# Side-chain changes in a minibinder designed against a NUDIX hydrolase

The starting design is a 69-residue minibinder modelled with a long strand threaded through its target, a NUDIX hydrolase. All structures and binding effects described here come from computational prediction, not from experiment.

Target sequence: MDEGIILIKRKNPPEGWALPGGFVDYGESLEGAAIREAKEETGLNVKLIRQFHTYSEPTRDPRTHTISTVFIAKAEGETKAGDDAKEVGVFNKDNLPDQIAFDHRDILKDYFSGRY

Starting binder sequence: QKPYPPGYRFKPGDQPVVNALVQVNIPVEALVAGRMSDDELRRLYAQFGSRSADRAVRSILEPLRRARQ

Predicted complex (target, then binder):
């Protein structure tokens, strides 16, 4: 619980830091999408530990109506960074960035408090 | 297994072992895509960039429409 958690810095609106992730593709499981998107955004391989919670408030994503399933995972491997790579940082509950996109601040609060 | 200072930004070649929360989005409009044209879906997703719009049509909408025929 005192270990930090990775966030990525978004390149597109809405601006701010966010959980790694993205949209599921047709024919892809949610677990497969989680692994693929984390690798694409961070260069890291994730091992999923469990499904944490699904967030479905209709306005949670100001871009469009989305439902988001969140997984707890351990990430490892050689990260990538550079001109085209997203920034990846590690944060704890006391040092979260000021600007966090979507409903991800609420998700982090739920996680650090052990809500689910 | 080494703790990272709060706010540390990873550099190329770092080999962390670190906790993550990974989110997967399910776009609700794709669940009802048979009620929307390809152009309507492209416009809806265009605010996220042209790749996102094309991906939504190609990866989500077209297979669902094909499967329902």
């Amino acid at each position: 619980m005192d270990e930090g958690i990775i966030l990525i810095k978004r390149k597109n609106p809405p601006e701010g830091w966010a959980l790694p992730g993205g949209f599921v593709d047709y024919g892809e499981s949610l677990e497969g999408a989680a692994i693929r998107e984390a690798k694409e955004e961070t260069g890291l391989n994730v091992k999923l530990i469990r499904q944490f919670h699904t967030y479905s408030e209709p306005t949670r994503d100001p871009r469009t109506h989305t439902i988001s399933t969140v997984f707890i995972a351990k990430a490892e491997g050689e990260t990538k960074a550079g001109d085209d790579a997203k920034e990846v940082g590690v944060f704890n509950k006391d040092n979260l960035p000021d600007q966090i996109a979507f409903d991800h601040r609420d998700i982090l609060k739920d996680y650090f408090s052990g809500r689910y | 297994q080494k703790p990272y200072p709060p706010g540390y930004r990873f550099k190329p070649g770092d080999q962390p072992v670190v906790n993550a929360l990974v989110q997967v989005n399910i776009p609700v409009e794709a669940l009802v895509a048979g009620r929307m044209s390809d152009d309507e879906l492209r416009r809806l997703y265009a605010q996220f960039g042209s790749r996102s719009a094309d991906r939504a049509v190609r990866s989500i909408l077209e297979p669902l429409r094909r499967a329902r025929q």

Binder residues 14–27 form the long strand, which makes backbone hydrogen bonds with target segments 67–79 and 20–24. A shorter strand pairs with target Val90, and the last helix rests against target Asp25 and Tyr26. Each candidate is compared with its parent, the best design up to that point.

## 1. Y8V and L21Y

Binder Tyr8 makes a backbone hydrogen bond with target Val90, while binder Leu21 nestles among target Ile5, Leu19, Val70, Ile72 and Tyr111. Predicted binding is far weaker, and the parent stays. No reliable pose emerges. Tyrosine may be too bulky for the leucine's hydrophobic pocket, although Y8V could also contribute.

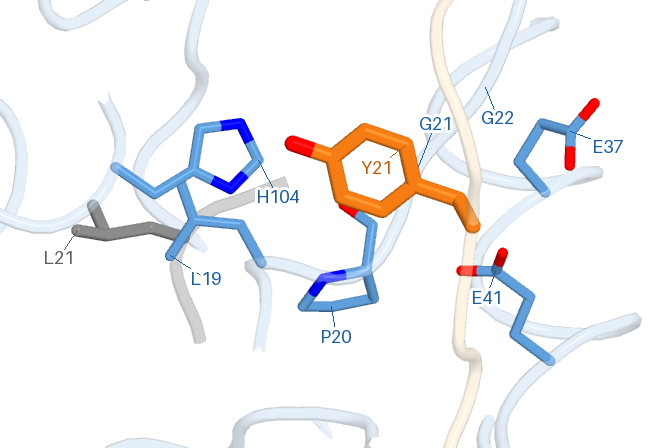
L21Y overlaid on the parent's pose near target Leu19, Pro20 and His104, with the old side chain gray, the new one orange and target residues blue. In every panel, a dashed line is a polar contact in that particular model; the text counts only contacts that most of the models share.

## 2. P3V, P16A, V17E and Q23S

Binder Pro3 has no stable contact, Pro16 touches target Leu44 and Thr79, Val17 touches target Lys74, and Gln23 lies against target Leu19, Gly21 and His104. The candidate ranks better and becomes the parent. Ala16 gains a backbone hydrogen bond with target Gly77, plausibly because alanine supplies the amide hydrogen that proline lacks. Ser23 keeps its predecessor's hydrogen bonds, while Glu17 sits near the like charge of target Glu76. No single change can be credited.

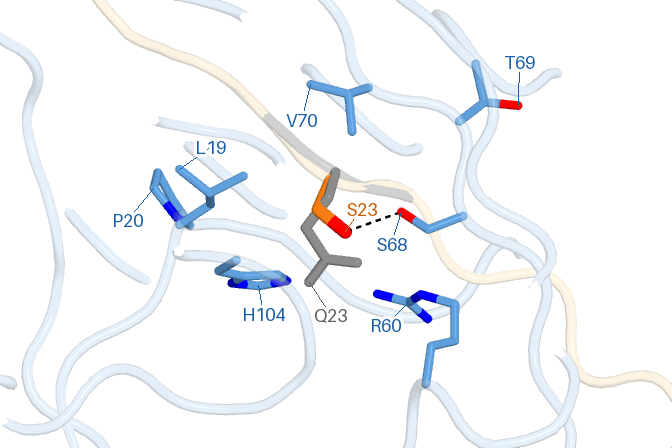
Q23S beside target Leu19, Pro20, Ser68 and His104.

## 3. N19R

Binder Asn19 hydrogen-bonds to target Glu3 and Lys74. Predicted binding is about the same with arginine, so the parent is kept. Arg19 forms a salt bridge with target Glu3 and reaches Ile49, Ile72 and Tyr111. The cost of ordering a long, flexible side chain may offset these gains.

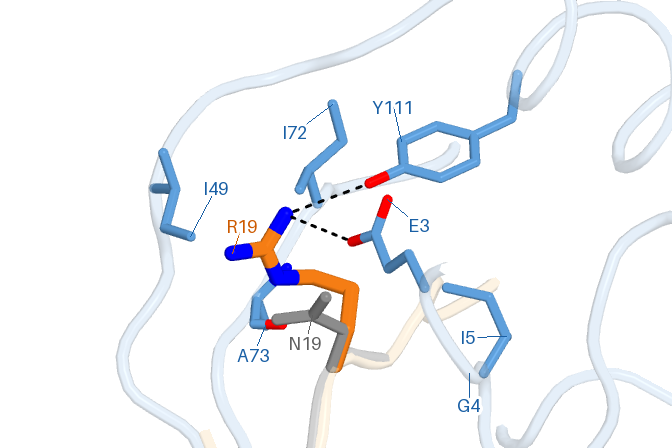
N19R with target Glu3, Ile49, Ile72 and Tyr111.

## 4. G13N and E29Q

Binder Gly13 bonds through its backbone to target Thr79, and Glu29 hydrogen-bonds to target Thr64. The ranking is essentially unchanged, and neither change is adopted. Both interactions survive, which probably explains the tie, and Asn13 adds a contact with target Glu78.

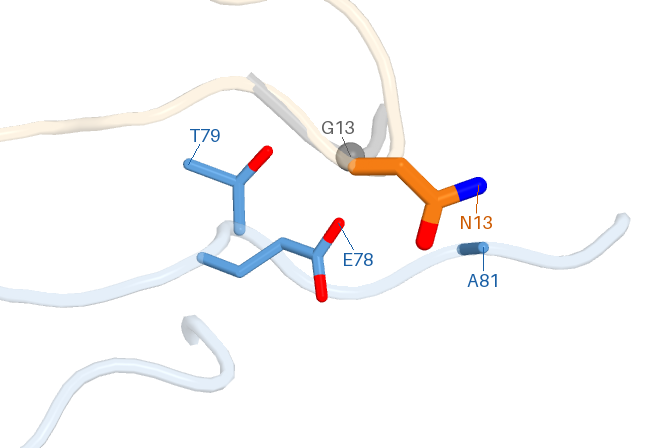
G13N beside target Glu78, Thr79 and Ala81.

## 5. R9Y and A20W

Binder Arg9 lies on target Trp17 and forms a salt bridge with Glu87. Binder Ala20 touches target Ile6 and pairs with the Ala73 backbone. This candidate ranks far worse and is dropped. Its pose is uncertain, but tyrosine cannot supply the charge pair, and tryptophan probably overfills the space beside the paired strands.

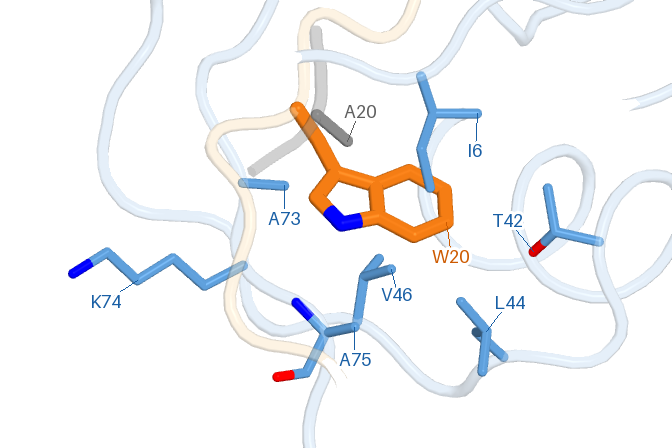
A20W among target Ile6, Leu44, Val46 and Ala73.

## 6. A16M and S59L

Binder Ala16 touches target Leu44, and Ser59 rests on target Tyr26. Together the changes are expected to hurt, so the parent remains. Met16 extends to target Ile6, Thr79 and Val88, but binder Phe10 and Ala20 lose packing nearby, and Leu59 only grazes the target. Methionine may compete with its neighbors for room.

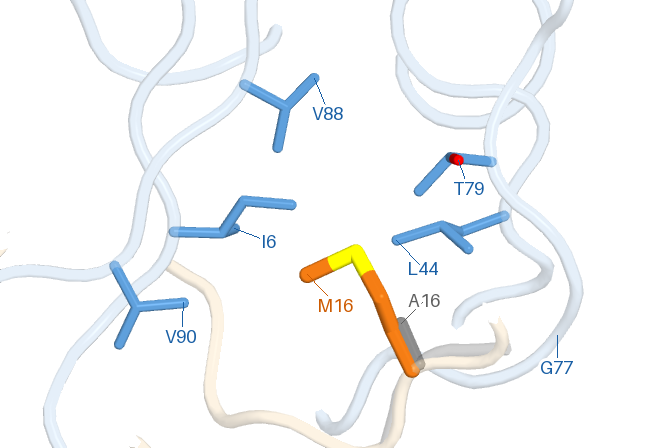
A16M with target Ile6, Leu44, Thr79 and Val88.

## 7. R55K

Binder Arg55 forms a salt bridge with target Asp25 but also approaches the positive Arg36. Lysine leaves predicted binding roughly level and is not adopted. Lys55 has no persistent target contact, so losing the attraction and the repulsion together may cancel out.

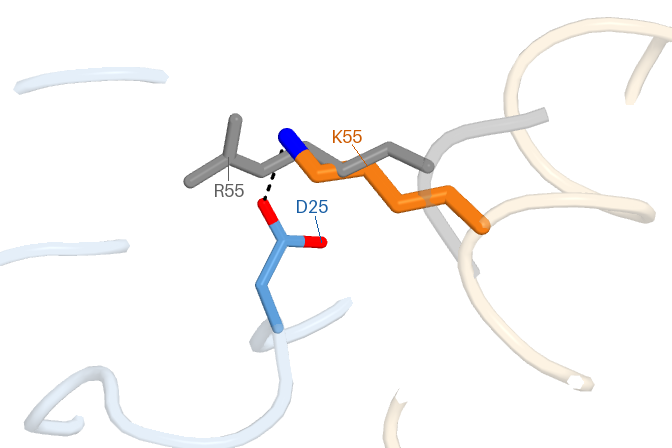
R55K near target Asp25.

## 8. F10H and P12I

Binder Phe10 packs against target Thr79, Val88 and Val90, and Pro12 touches target Ala81. The candidate is predicted to bind far more weakly and is set aside. It cannot be placed with confidence. Polar histidine is probably a poor substitute for phenylalanine on this largely nonpolar patch, though the pair does not isolate it.

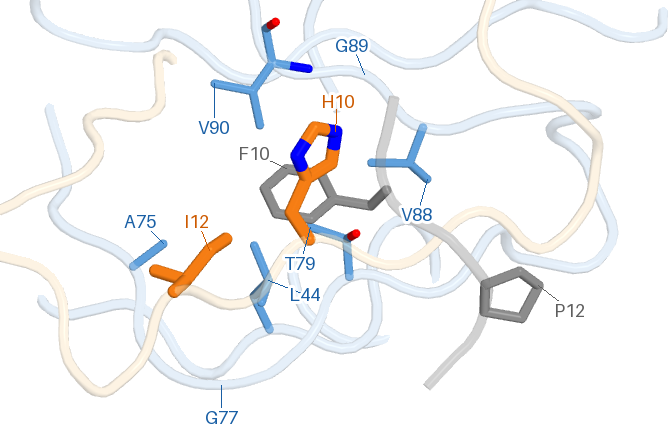
F10H and P12I near target Leu44, Thr79, Val88 and Val90.

## 9. P12I and E29Y

In the parent, binder Pro12 contacts target Ala81 and Glu29 bonds to target Thr64. The pair ranks worse and is not kept. Ile12 shifts to target Leu44 and Gly77, suggesting a rearranged loop, and Tyr29 loses the hydrogen bond. Because P12I allows a pose here, F10H is the likelier cause of its loss in candidate 8.

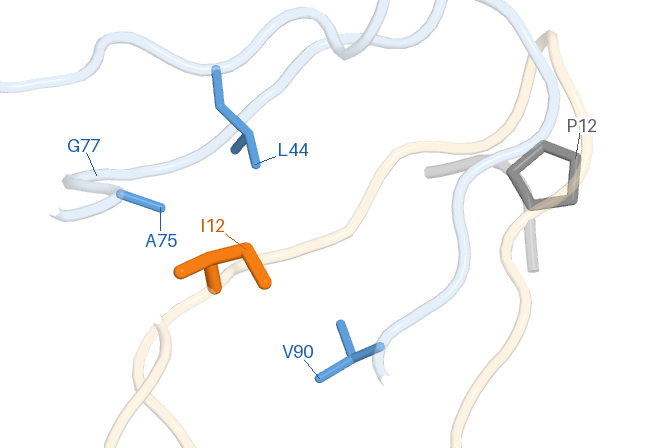
P12I near target Leu44 and Gly77, with the parent overlaid on the new pose.

## 10. N19T and S23A

Binder Asn19 hydrogen-bonds to target Glu3 and Lys74, and Ser23 to target Ser68. Predicted binding hardly moves, and the parent stands. Thr19 keeps the Glu3 bond, Ala23 loses the Ser68 bond, and both retain their backbone pairing. The serine hydroxyl therefore appears dispensable.

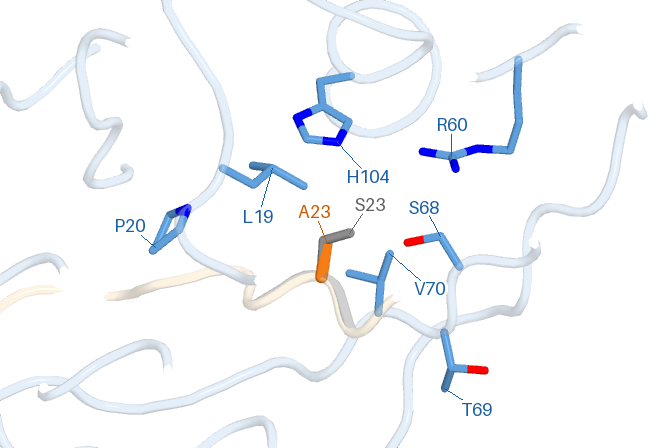
S23A beside target Leu19, Pro20 and Ser68.

## 11. Q15R and P63A

Binder Gln15 lies against target Glu78, and Pro63 against target Tyr26. Predicted binding is much stronger, and both changes are carried forward. Arg15 now touches target Gly77, Ala63 stays on Tyr26, and binder Val18 and Leu21 pick up target Ile5. Arginine may suit the acidic surroundings, although no salt bridge appears, and alanine may regularize the helix. The contacts alone do not explain so large a gain.

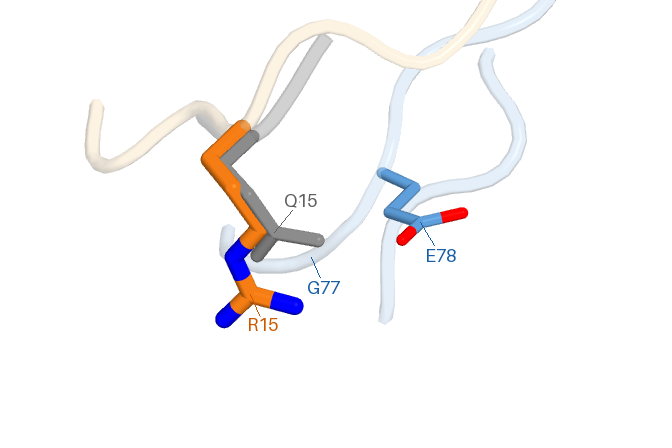
Q15R beside target Gly77 and Glu78.

## 12. A53W

Binder Ala53, in the last helix, touches target Phe23. With tryptophan the design ranks far worse, and alanine is retained. Trp53 still meets Phe23, but binder Asn25 loses a hydrogen bond to target Gly22, and binder Val18 and Leu21 lose target Ile5. The large ring probably disturbs the seating of the long strand.

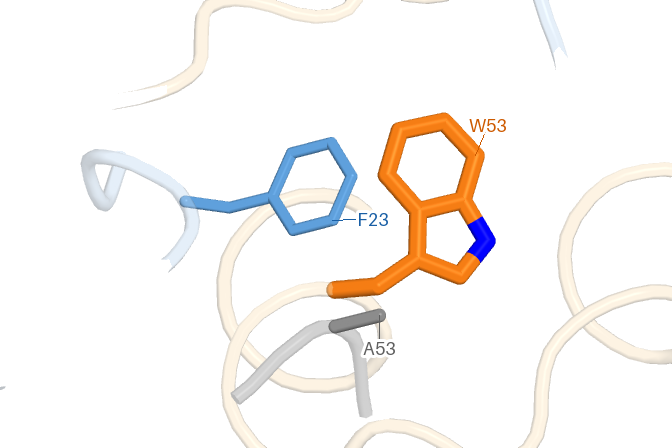
A53W against target Phe23.

## 13. Q1M and Y8H

Binder Gln1 touches target Glu3, and Tyr8 pairs with the backbone of target Val90. The candidate is predicted to bind more tightly and becomes the parent. Met1 additionally reaches target Lys74, while His8 preserves the pairing. The extra packing may help, but the two effects cannot be separated.

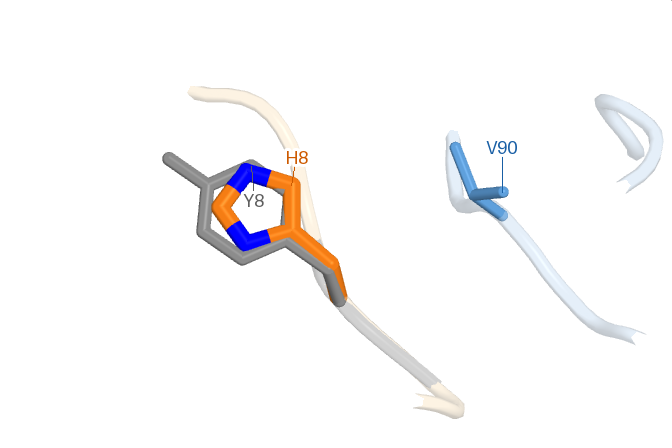
Y8H beside target Val90.

## 14. V32F

Binder Val32, in the first helix, makes no lasting contact with the target. Phenylalanine here is expected to help, and it is carried forward. Phe32 also stays clear of the target, so interface contacts offer no explanation. Better packing within the binder is one possibility.

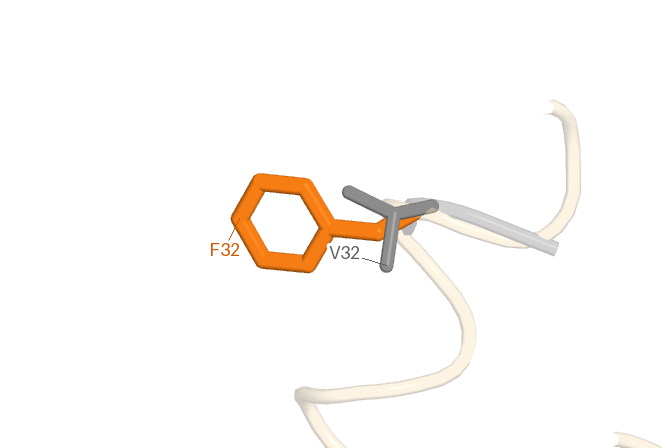
V32F, with no target residue close enough to draw.

## 15. Y4W, D14R, R15D and Q47D

Binder Tyr4 touches target Val90, Asp14 bonds to target Thr79, Arg15 meets target Gly77, and Gln47 meets target Thr64. Predicted binding is much weaker, leaving the parent in place. Trp4 stays on Val90, but residues 14 and 15 disengage and the binder's N-terminal segment shifts. Aspartate at 15 may be repelled by target Glu76 and Glu78, though any of the changes could contribute.

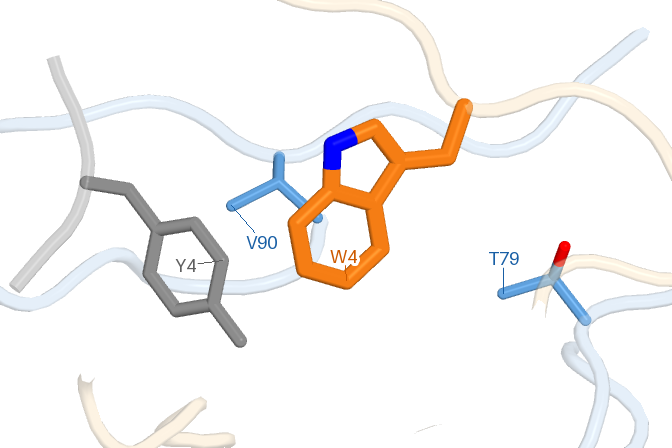
Y4W near target Thr79 and Val90, with the parent overlaid on the new pose.

## 16. M1Q, H8R, N19R and S23D

Binder Met1 and Asn19 both contact target Glu3 and Lys74. Binder His8 pairs with target Val90, and Ser23 with target Pro20 and Gly22. The combination ranks far worse and is discarded. Backbone pairing persists, but Gln1 loses contact and Asp23 places a charge against hydrophobic target Leu19. Since N19R was neutral in an earlier parent, the others are more suspect, particularly the possibly buried aspartate.

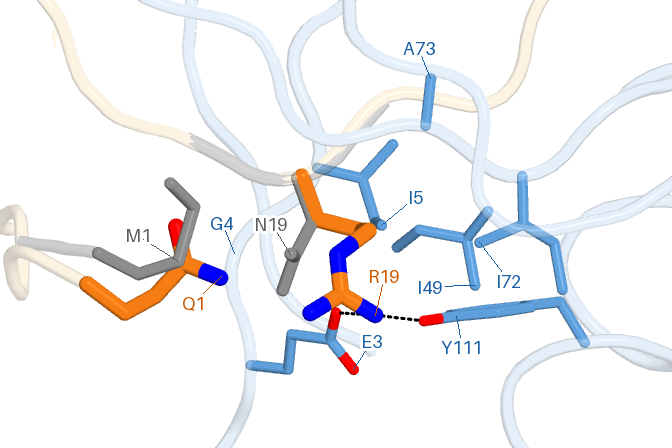
N19R and M1Q with target Glu3, Ile5, Ile49 and Tyr111.

## 17. E17D, I26L, P27L and R51I

Binder Glu17 skims target Ala75 and Glu76, Ile26 pairs with target Ile67, Pro27 rests on target Phe23, and Arg51 forms a salt bridge with target Asp83. These changes are expected to hurt considerably, and none is kept. Both leucines add packing, but Ile51 forfeits the salt bridge and Asp17 sits close to target Glu76. Poorer charge matching is a plausible cause.

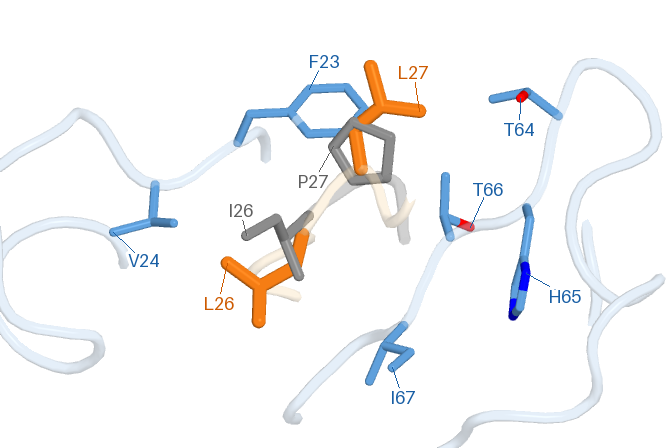
I26L and P27L beside target Phe23, Val24, Thr64 and Ile67.

## 18. D14E, A16Y, V28A and R55V

Binder Asp14 bonds to target Thr79, Ala16 touches target Leu44, and Val28 packs against target His65 and Ile67. In this parent, binder Arg55 forms salt bridges with target Glu37 and Glu40. The candidate is predicted to bind much more weakly and is not adopted. Ala28 keeps its contacts, but Val55 loses the salt bridges and bonding to Thr79 diminishes. Tyr16 may also crowd its neighbors, as suggested for Met16.

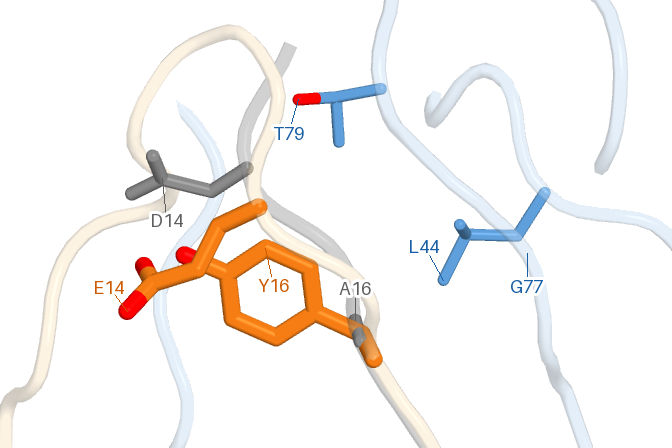
A16Y and D14E with target Leu44, Gly77 and Thr79.

## 19. L21W, V28Q, G49Q and R55Y

Binder Leu21 fills the pocket lined by target Leu19, Ile72 and Tyr111, and Val28 lies on target His65 and Ile67. Binder Gly49 brushes target Asn12 and Asp84, while Arg55 pairs with target Glu37 and Glu40. The design ranks far worse, so the parent is retained. As in candidate 1, an aromatic residue at 21 accompanies the loss of a credible pose. This suggests an overfilled pocket, though neither candidate isolates the change.

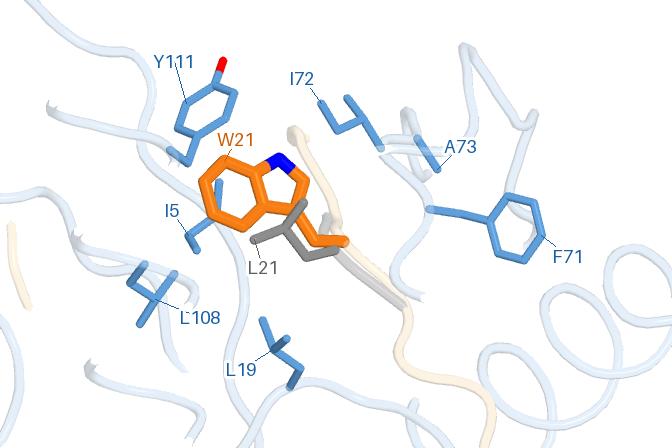
L21W among target Ile5, Leu19, Ile72, Leu108 and Tyr111.

## The final design and what the target favors

The best design overall is candidate 14, which carries Q1M, P3V, Y8H, Q15R, P16A, V17E, Q23S, V32F and P63A. It ranks far better than the starting design, and its predicted interface is confident.

Final binder sequence: MKVYPPGHRFKPGDRAEVNALVSVNIPVEALFAGRMSDDELRRLYAQFGSRSADRAVRSILEALRRARQ

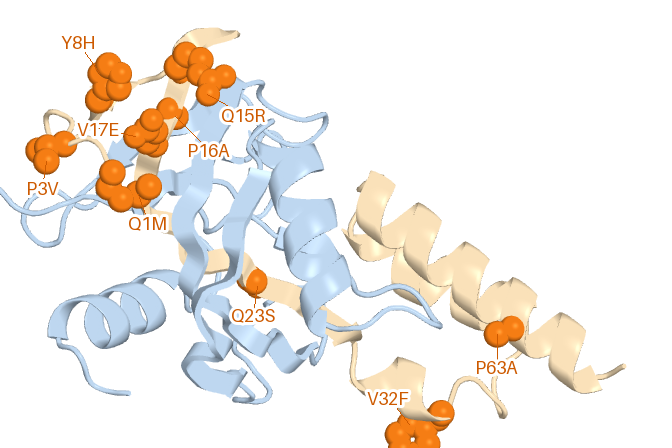
The final complex, with the target pale blue, the binder pale orange and side chains that differ from the start as orange spheres.

The predictions favor a binder that preserves backbone pairing along the long strand and with target Val88 and Val90. Hydrophobic side chains of matching size appear to carry the interface: binder Phe10 on the Val88 patch, Leu21 in the pocket beside target Ile72, and Val22 and Val24 against the target helix bearing Ala34. Small residues are favored at binder positions 16, 20, 23 and 53, although only 53 was varied alone. Positions 13 and 19 tolerate the polar substitutions tried.

The favored design also places binder Arg9, Arg51 and Arg55 opposite target acids, and includes Arg15 and Ala63, which arrived together with a large predicted gain. Phe32 is favored despite lying outside the interface. The predictions argue against bulky aromatics at binder positions 20, 21 and 53 and, more tentatively, against a polar residue at 10, aspartate at 15 or 23, and added contacts that disturb strand pairing.